# Nanobody mutations against a Bacteroidota ester cyclase

The target is an ester cyclase from a Bacteroidota bacterium.

Target sequence: MNKNEELVRNVFKVWETGNTEEIEQYTDSNFMEHTPDPAFKSDKKGIEYVKDLISTYREAFSNLKVDIKQVITNENKAVVYSTFKGKHTGMLNDIPPTNKEVSFDNIDIMEINNGKISGHWGIADNLNLMMQIGVLTEAELHPH

Starting nanobody, numbered sequentially rather than by an antibody scheme: EVQLVESGGGLVQAGGSLRLSCVASGIGSNVNKMAWYRQPPGNERDWVATIYDDTITSADSVKGRFTVSRDNAKNTLYLQMNSLEPEDTATYYCWDIRGGIWGQGTLVTVSS

Predicted starting complex, target first:
């Protein structure tokens, strides 16, 4: 396993453990998030944005697991295809706990400088997530 | 159009009880996937409790004091509030999880 693959796997382990202070050893102090999640409300930047995002997901989903399916690396980037799994037992933005099991896919592109993550782009399958917890069923009944 | 109408709010002394009602009406309406929220004066809405089919969850601040129930025949959601504290003072809203629809609210004032 190359160093960049090991680095990104360690990052996703923090999502499973919730030890958000550990993110600092994997993340550059000038880290930039390029695709902030529009459903996630935070006024924080850099590493603090990442910590806040992890904490928000762990508050929303109990027993959060990250099933890494593919990792593609080069010298300064990693792309991770994963599935997040958990149970919706806490607030997800304005959506109250529904107690539903969830499983939704993610693609994450990470820029790596000097053995640390310096940038992130990401897409989550939020449509599937919202259908699993029952929010989008009403939206599908009113097409335009 | 689904409409939600809350009632049962009022002034009550600390330690007292109230039961709030939320009546859903309109084509396709039901009370299967609902939540209670509250908005204290000058603050944002806070989640209180959820009923999702046969599962009920509650915020820690109200656990053991507030109970959610429903009567499907009347299309009505209930919030039984016991052991009320001044911190429970708020406008209480029901919310339809599936449609994202808010009621107009009912004011609860808990005096010390």
């Amino acid at each position: 396993m190359n160093k960049n693959e090991e680095l990104v796997r360690n990052v996703f382990k923090v999502w499973e453990t919730g030890n958000t202070e550990e993110i600092e050893q994997y993340t550059d102090s000038n880290f930039m998030e390029h695709t902030p999640d529009p459903a996630f409300k935070s006024d924080k930047k850099g590493i603090e944005y990442v910590k806040d995002l992890i904490s928000t997901y762990r508050e929303a989903f109990s027993n959060l697991k990250v099933d890494i399916k593919q990792v593609i690396t080069n010298e300064n980037k990693a792309v991770v295809y994963s599935t997040f799994k958990g149970k919706h037992t806490g607030m997800l933005n304005d959506i109250p706990p529904t107690n539903k099991e969830v499983s939704f896919d993610n693609i994450d592109i990470m820029e790596i400088n000097n053995g640390k993550i310096s940038g992130h782009w990401g897409i989550a399958d939020n449509l599937n997530l919202m259908m699993q917890i029952g929010v989008l069923t009403e939206a599908e009944l009113h097409p335009h | 159009e689904v409409q939600l109408v809350e009632s049962g709010g009022g002034l009550v002394q600390a330690g007292g009880s109230l039961r709030l009602s939320c009546v859903a009406s309109g084509i396709g309406s039901n009370v299967n996937k609902m939540a209670w929220y509250r908005q204290p004066p000058g603050n944002e809405r806070d989640w209180v409790a959820t009923i999702y089919d046969d599962t009920i969850t509650s915020a820690d601040s109200v656990k053991g004091r507030f109970t959610v129930s429903r009567d499907n025949a009347k299309n009505t959601l209930y919030l039984q509030m016991n052991s009320l504290e001044p911190e429970d003072t708020a406008t209480y809203y029901c919310w339809d999880i599936r449609g994202g629809i808010w009621g107009q609210g009912t004011l609860v004032t808990v005096s010390s």

All structures and binding outcomes here are computed, not measured.

## The three CDR loops

Step 1. With asparagine in place of Tyr52 and leucine in place of Ile56, both in the binder's CDR2, the computed effect on binding is negative. Neither this variant nor the starting baseline has a reliable placement on the target, so contacts cannot explain the difference.

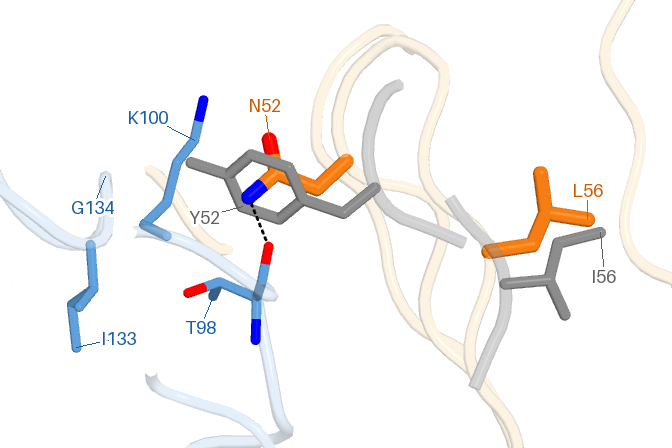
Binder Tyr52 to asparagine and Ile56 to leucine, with old side chains gray, new ones orange, and target Thr98, Lys100, Ile133 and Gly134 blue. Only one of the repeated predictions is pictured each time, with dashes for its possible hydrogen bonds; some don't hold up in repeat predictions, and the text doesn't count them.

Step 2. Threonine in place of Ala35 (CDR1) and glutamate in place of Arg98 (CDR3) are flagged as probably looser than the baseline. The pair adds bulk and reverses a charge, and the binding mode stays unresolved.

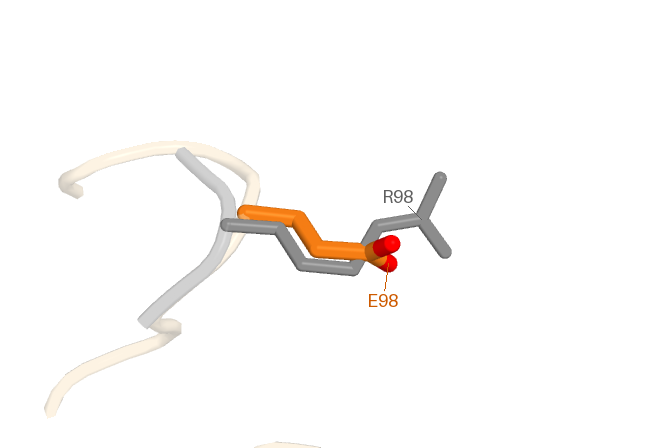
Binder Arg98 to glutamate, with no target residue close enough to draw.

Step 3. With serine in place of both Arg98 and Gly99, the complex is predicted to form less readily. CDR3 loses a charge and a flexible glycine, with no dependable contacts to interpret.

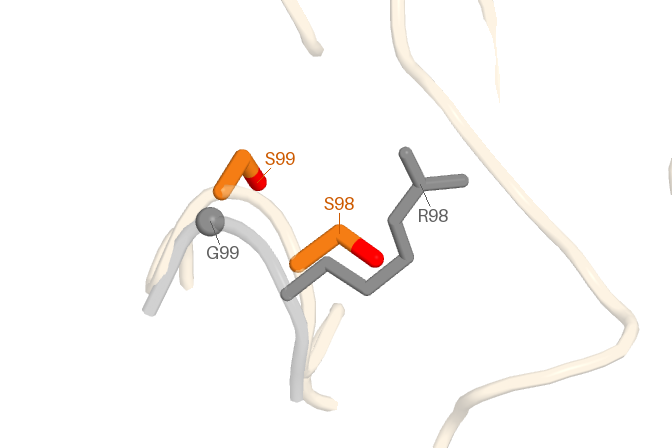
Binder Arg98 and Gly99 to serine, with no target residue within drawing range.

Step 4. When histidine in place of Tyr52 and phenylalanine in place of Thr55 are modeled, the complex is destabilized. Where these CDR2 rings would sit is uncertain.

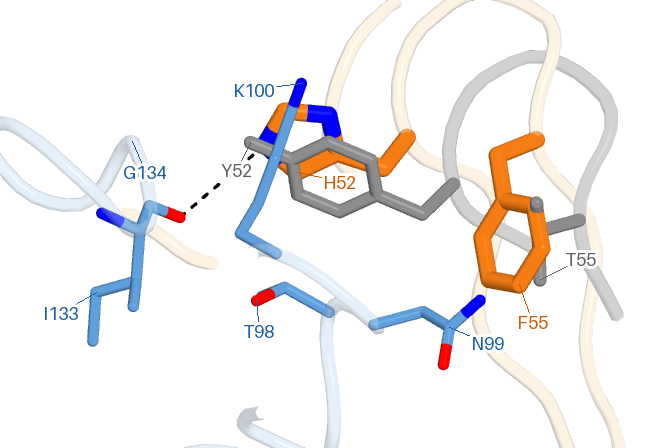
Binder Tyr52 to histidine and Thr55 to phenylalanine, with target Thr98, Asn99, Lys100, Ile133 and Gly134.

Step 5. Glycine in place of Ala35 and valine in place of Ile97 weaken predicted binding. Each trims one carbon, and the interface remains undefined.

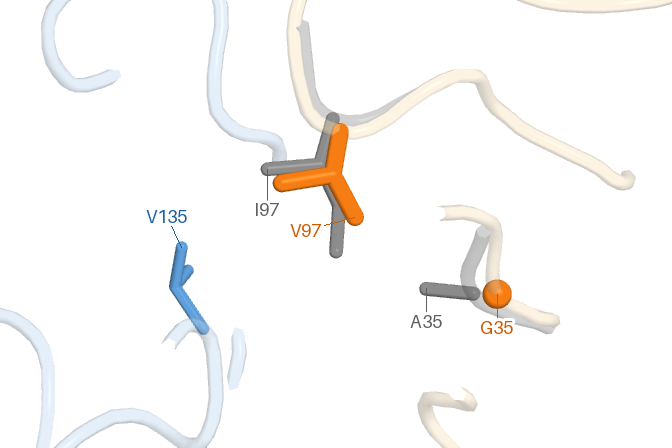
Binder Ile97 to valine and Ala35 to glycine, with target Val135.

Step 6. Given serine in place of Ala35 and arginine in place of Gly99, the variant is expected to fall short of the baseline. Neither polar side chain has an identifiable partner.

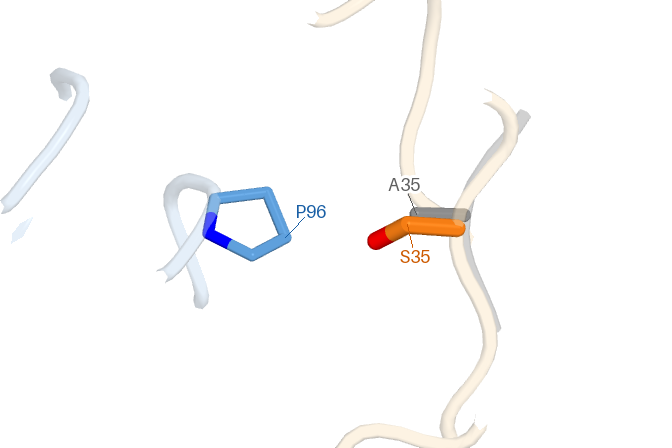
Binder Ala35 to serine, with target Pro96.

Step 7. Phenylalanine in place of Tyr52 and lysine in place of Arg98 compute as negative for binding. Both are conservative, keeping the ring and the charge, and the docking is too uncertain to explain the drop.

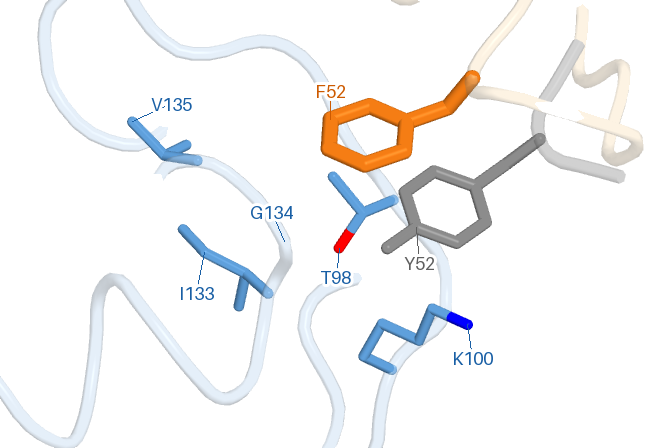
Binder Tyr52 to phenylalanine, with target Thr98, Lys100 and Ile133 to Val135.

Step 8. Valine in place of Ile97 with lysine in place of Gly99 is probably looser than the baseline, by prediction. The more positive CDR3 brings no settled orientation.

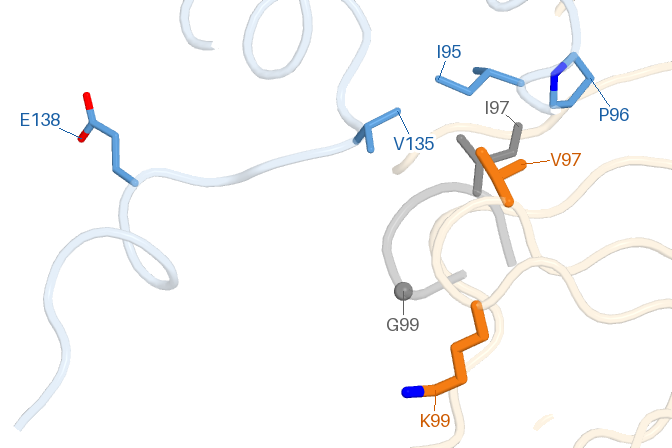
Binder Ile97 to valine and Gly99 to lysine, with target Ile95, Pro96, Val135 and Glu138.

Step 9. With leucine in place of Ile97 and tryptophan in place of Arg98, the modeled complex forms less readily. A more hydrophobic CDR3 also leaves the placement in doubt.

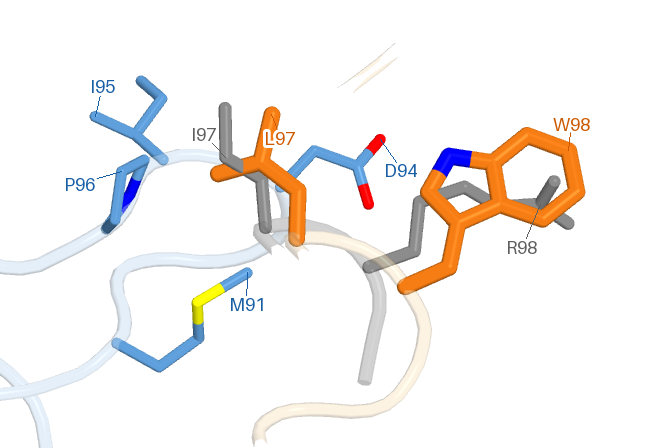
Binder Ile97 to leucine and Arg98 to tryptophan, with target Met91 and Asp94 to Pro96.

Step 10. Modeling valine in place of Tyr52 and isoleucine in place of Arg98 destabilizes the complex. No trustworthy geometry shows which branched residue is responsible, so the starting sequence remains the baseline.

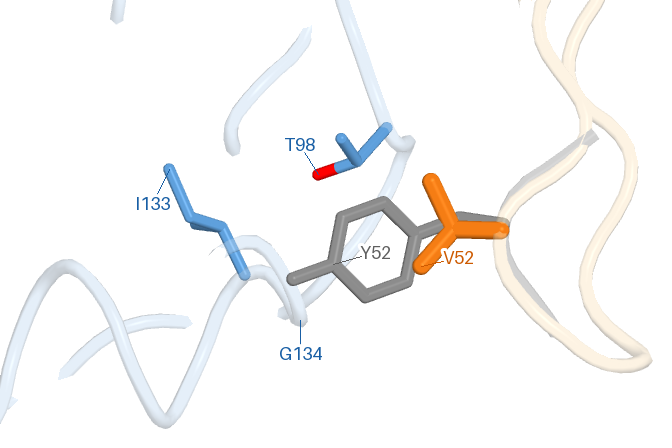
Binder Tyr52 to valine, with target Thr98, Ile133 and Gly134.

Step 11. Arginine in place of Lys33 (CDR1) and serine in place of Thr55 (CDR2) strengthen predicted binding, and both carry forward. The nanobody now has a credible position on the target. Binder Arg33 only grazes target Gly134 and binder Ser55 makes no consistent contact, so their own contacts say little about the gain.

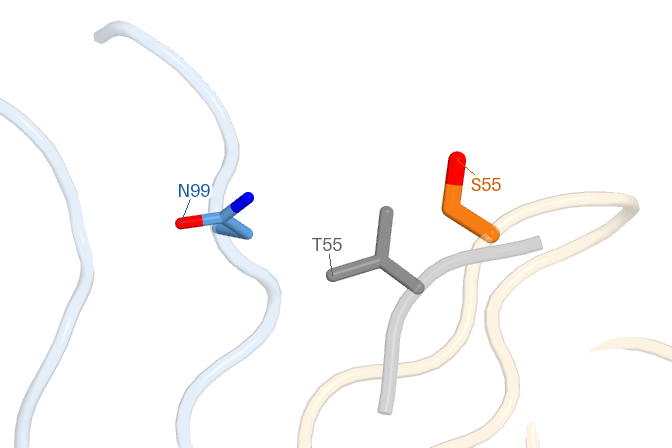
Binder Thr55 to serine, with target Asn99.

## The target surface around Gly134 and Val135

Step 12. Given histidine in place of Trp95 and tryptophan in place of Arg98, the variant is expected to fall far short of the baseline. Beforehand, binder Trp95 brushes target Asp94, while binder Arg98 lies against target Val135 and forms a salt bridge with Glu140, in a target helix. Afterward, the placement is unreliable again. Losing that charge pair may matter, as may shrinking the ring at binder position 95.

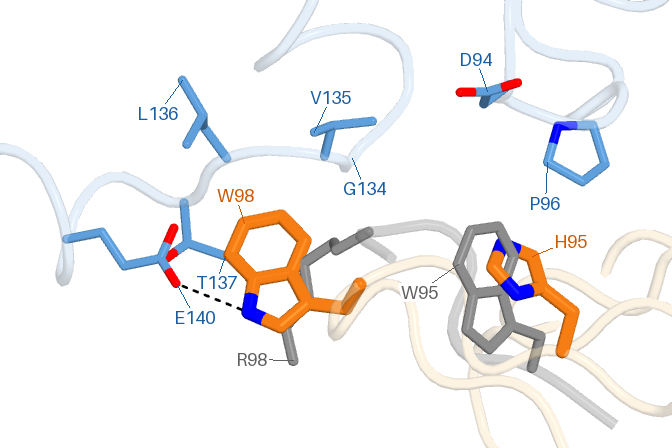
Binder Arg98 to tryptophan and Trp95 to histidine, with target Asp94, Pro96, Val135 and Glu140.

Step 13. Asparagine in place of Arg33 and leucine in place of Tyr52 compute as strongly negative for binding. In the baseline, binder Tyr52 rests against target Thr98, Lys100, Ile133 and Gly134, and hydrogen-bonds to the backbone of the last two. Leucine cannot make those bonds, and asparagine lacks arginine's reach and charge. The binding mode dissolves, and either mutation could be responsible.

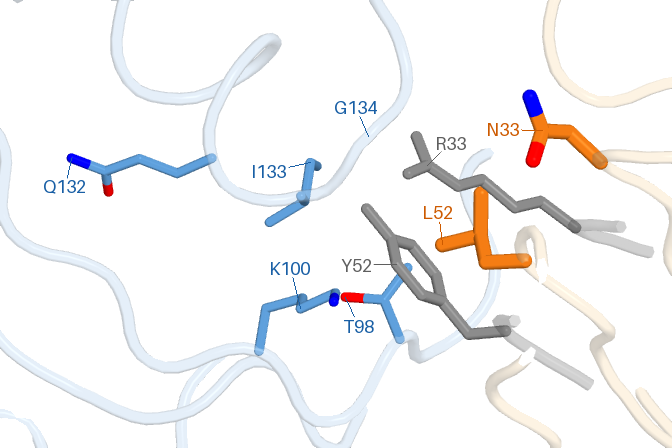
Binder Tyr52 to leucine and Arg33 to asparagine, with target Thr98, Lys100, Ile133 and Gly134.

Step 14. Valine in place of Tyr52 and proline in place of Asp53 are flagged as probably much tighter, and become the baseline. Binder Val52 keeps contact with target Thr98 and Gly134 but gives up tyrosine's hydrogen bonds. Binder Asp53 had no steady partner, whereas the backbone of Pro53 hydrogen-bonds to target Lys100.

Elsewhere, binder Trp47 loses contact with target Met91, but binder Arg33 now lies along target Val135, hydrogen-bonds to its backbone and forms a salt bridge with Glu140. A smaller, stiffer CDR2 plausibly lets the nanobody reseat itself. Val52 also appeared in step 10, with a different partner mutation and without Arg33 or Ser55, so any benefit from it seems to depend on context.

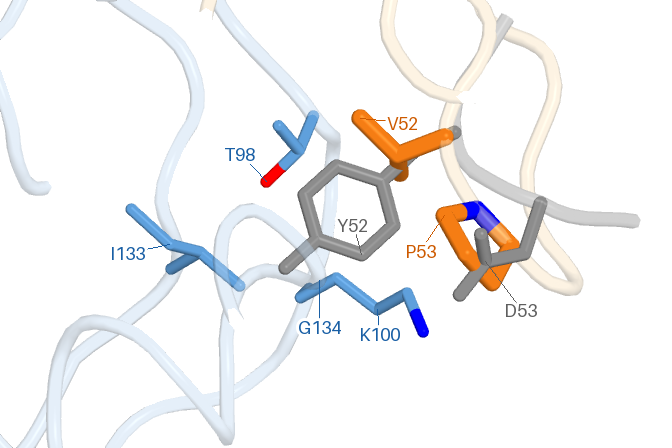
Binder Tyr52 to valine and Asp53 to proline, with target Thr98, Lys100, Ile133 and Gly134.

## The target stretch from Asp94 to Lys100, and Glu140

Step 15. With valine in place of Arg98 and lysine in place of Gly100, the complex is predicted to form more readily, and both mutations are kept. Binder Arg98 had a salt bridge with target Glu140, plus packing and a hydrogen bond to the backbone at Val135. Valine retains only a light touch on Val135. Binder Gly100 had no regular contact, while the new lysine leans on Asp94, in a target loop, and forms a salt bridge with it. Binder Thr57 trades packing against target Thr98 for a hydrogen bond to its backbone.

Binder Arg33 already serves Glu140, which may make Arg98 dispensable here, although earlier variants replacing it all fared worse. The two positive charges now address separate acidic residues.

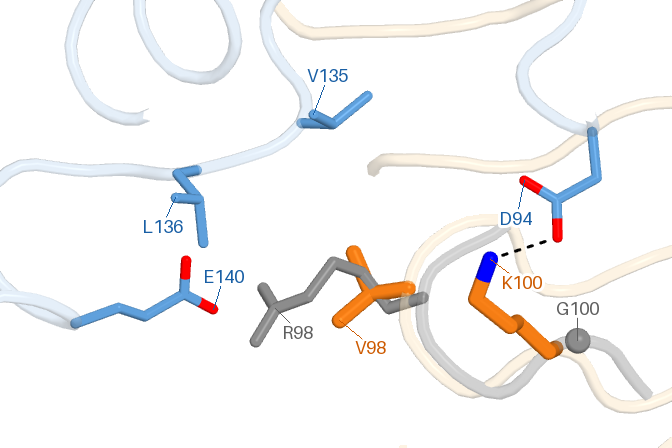
Binder Arg98 to valine and Gly100 to lysine, with target Asp94, Val135, Leu136 and Glu140.

Step 16. When phenylalanine in place of Arg33 and arginine in place of the binder's Lys100 are modeled, the complex is greatly destabilized. Phe33 contacts target Gly134 and Val135 but can supply neither the hydrogen bond nor the Glu140 salt bridge. Binder Arg100 preserves both interactions with target Asp94. Binder Thr57 gains packing against target Pro97 and Thr98, while binder Thr50 loses target Pro96, and binder Val52 and Pro53 lose Gly134. The missing polar contacts of Arg33 are the likelier cause, though neither mutation is tested alone.

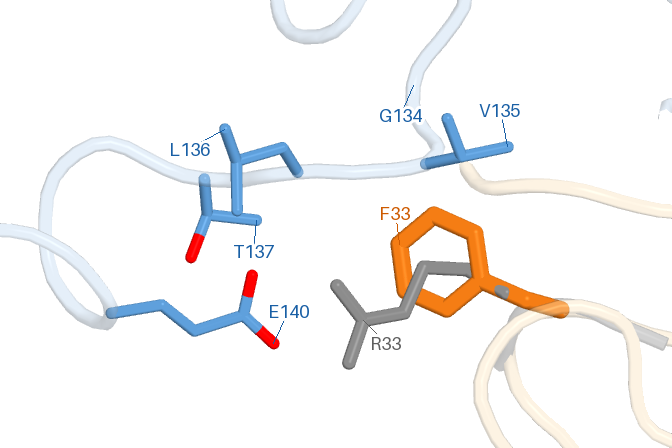
Binder Arg33 to phenylalanine, with target Gly134 to Thr137 and Glu140.

Step 17. Tyrosine in place of Ser55 and arginine in place of the binder's Lys100 sharply weaken predicted binding. Binder Ser55 hydrogen-bonds to the backbone of target Thr98 and sits against target Lys100. Tyrosine instead contacts target Thr98 and Asn99, hydrogen-bonding to the latter. Binder Pro53 and Thr57 lose their hydrogen bonds, with Thr57 reverting to packing, and Val52 leaves target Gly134, suggesting that the ring displaces CDR2. Binder Arg100 keeps the Asp94 salt bridge but not the packing, and may share the blame.

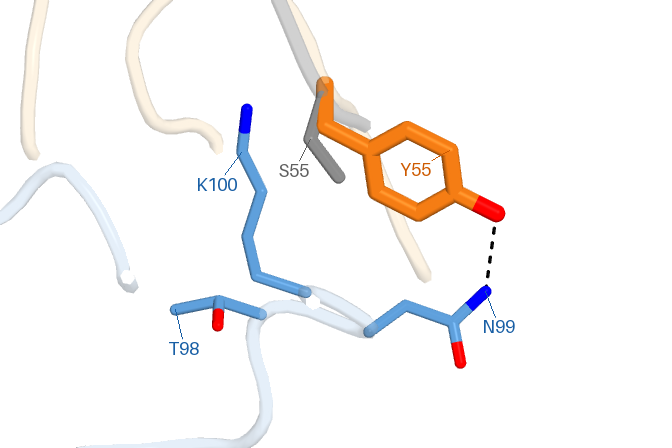
Binder Ser55 to tyrosine, with target Thr98, Asn99 and Lys100.

## The complete interface

The best design comes from step 15 and carries Arg33, Val52, Pro53, Ser55, Val98 and Lys100. It is predicted to bind far better than the start, through a confidently modeled interface.

Final sequence: EVQLVESGGGLVQAGGSLRLSCVASGIGSNVNRMAWYRQPPGNERDWVATIVPDSITSADSVKGRFTVSRDNAKNTLYLQMNSLEPEDTATYYCWDIVGKIWGQGTLVTVSS

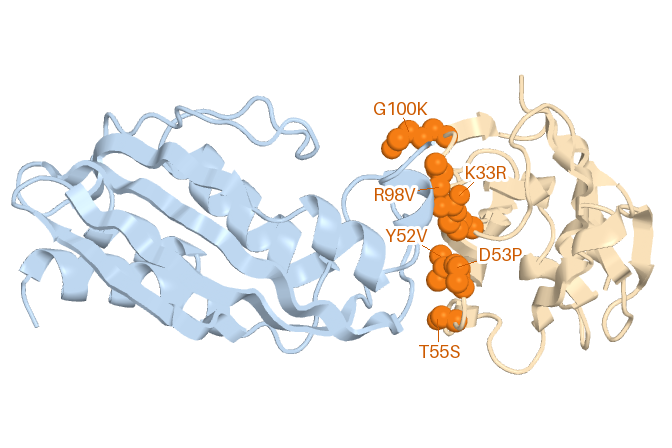
The whole final complex, with the target pale blue, the binder pale orange and side chains that differ from the start as orange spheres.

The predictions favor a hydrophobic center with positive charges at its edges. Binder Trp47, Thr50, Trp95 and Ile97 cover target Pro96, with the first two also reaching Pro97 and Ile97 reaching Val135. Arginine at binder position 33 pairs with target Glu140 and the Val135 backbone, while lysine at binder position 100 pairs with target Asp94.

In CDR2, the predictions favor compact residues: Val52 and Pro53 against target Gly134, and Thr50, Pro53, Ser55 and Thr57 hydrogen-bonding along the target from Pro97 to Lys100, largely through backbone atoms. Since mutations always come in pairs, the cautions are inferences: avoid an uncharged residue at binder position 33, a bulky ring at 55, histidine at 95 and arginine at 100.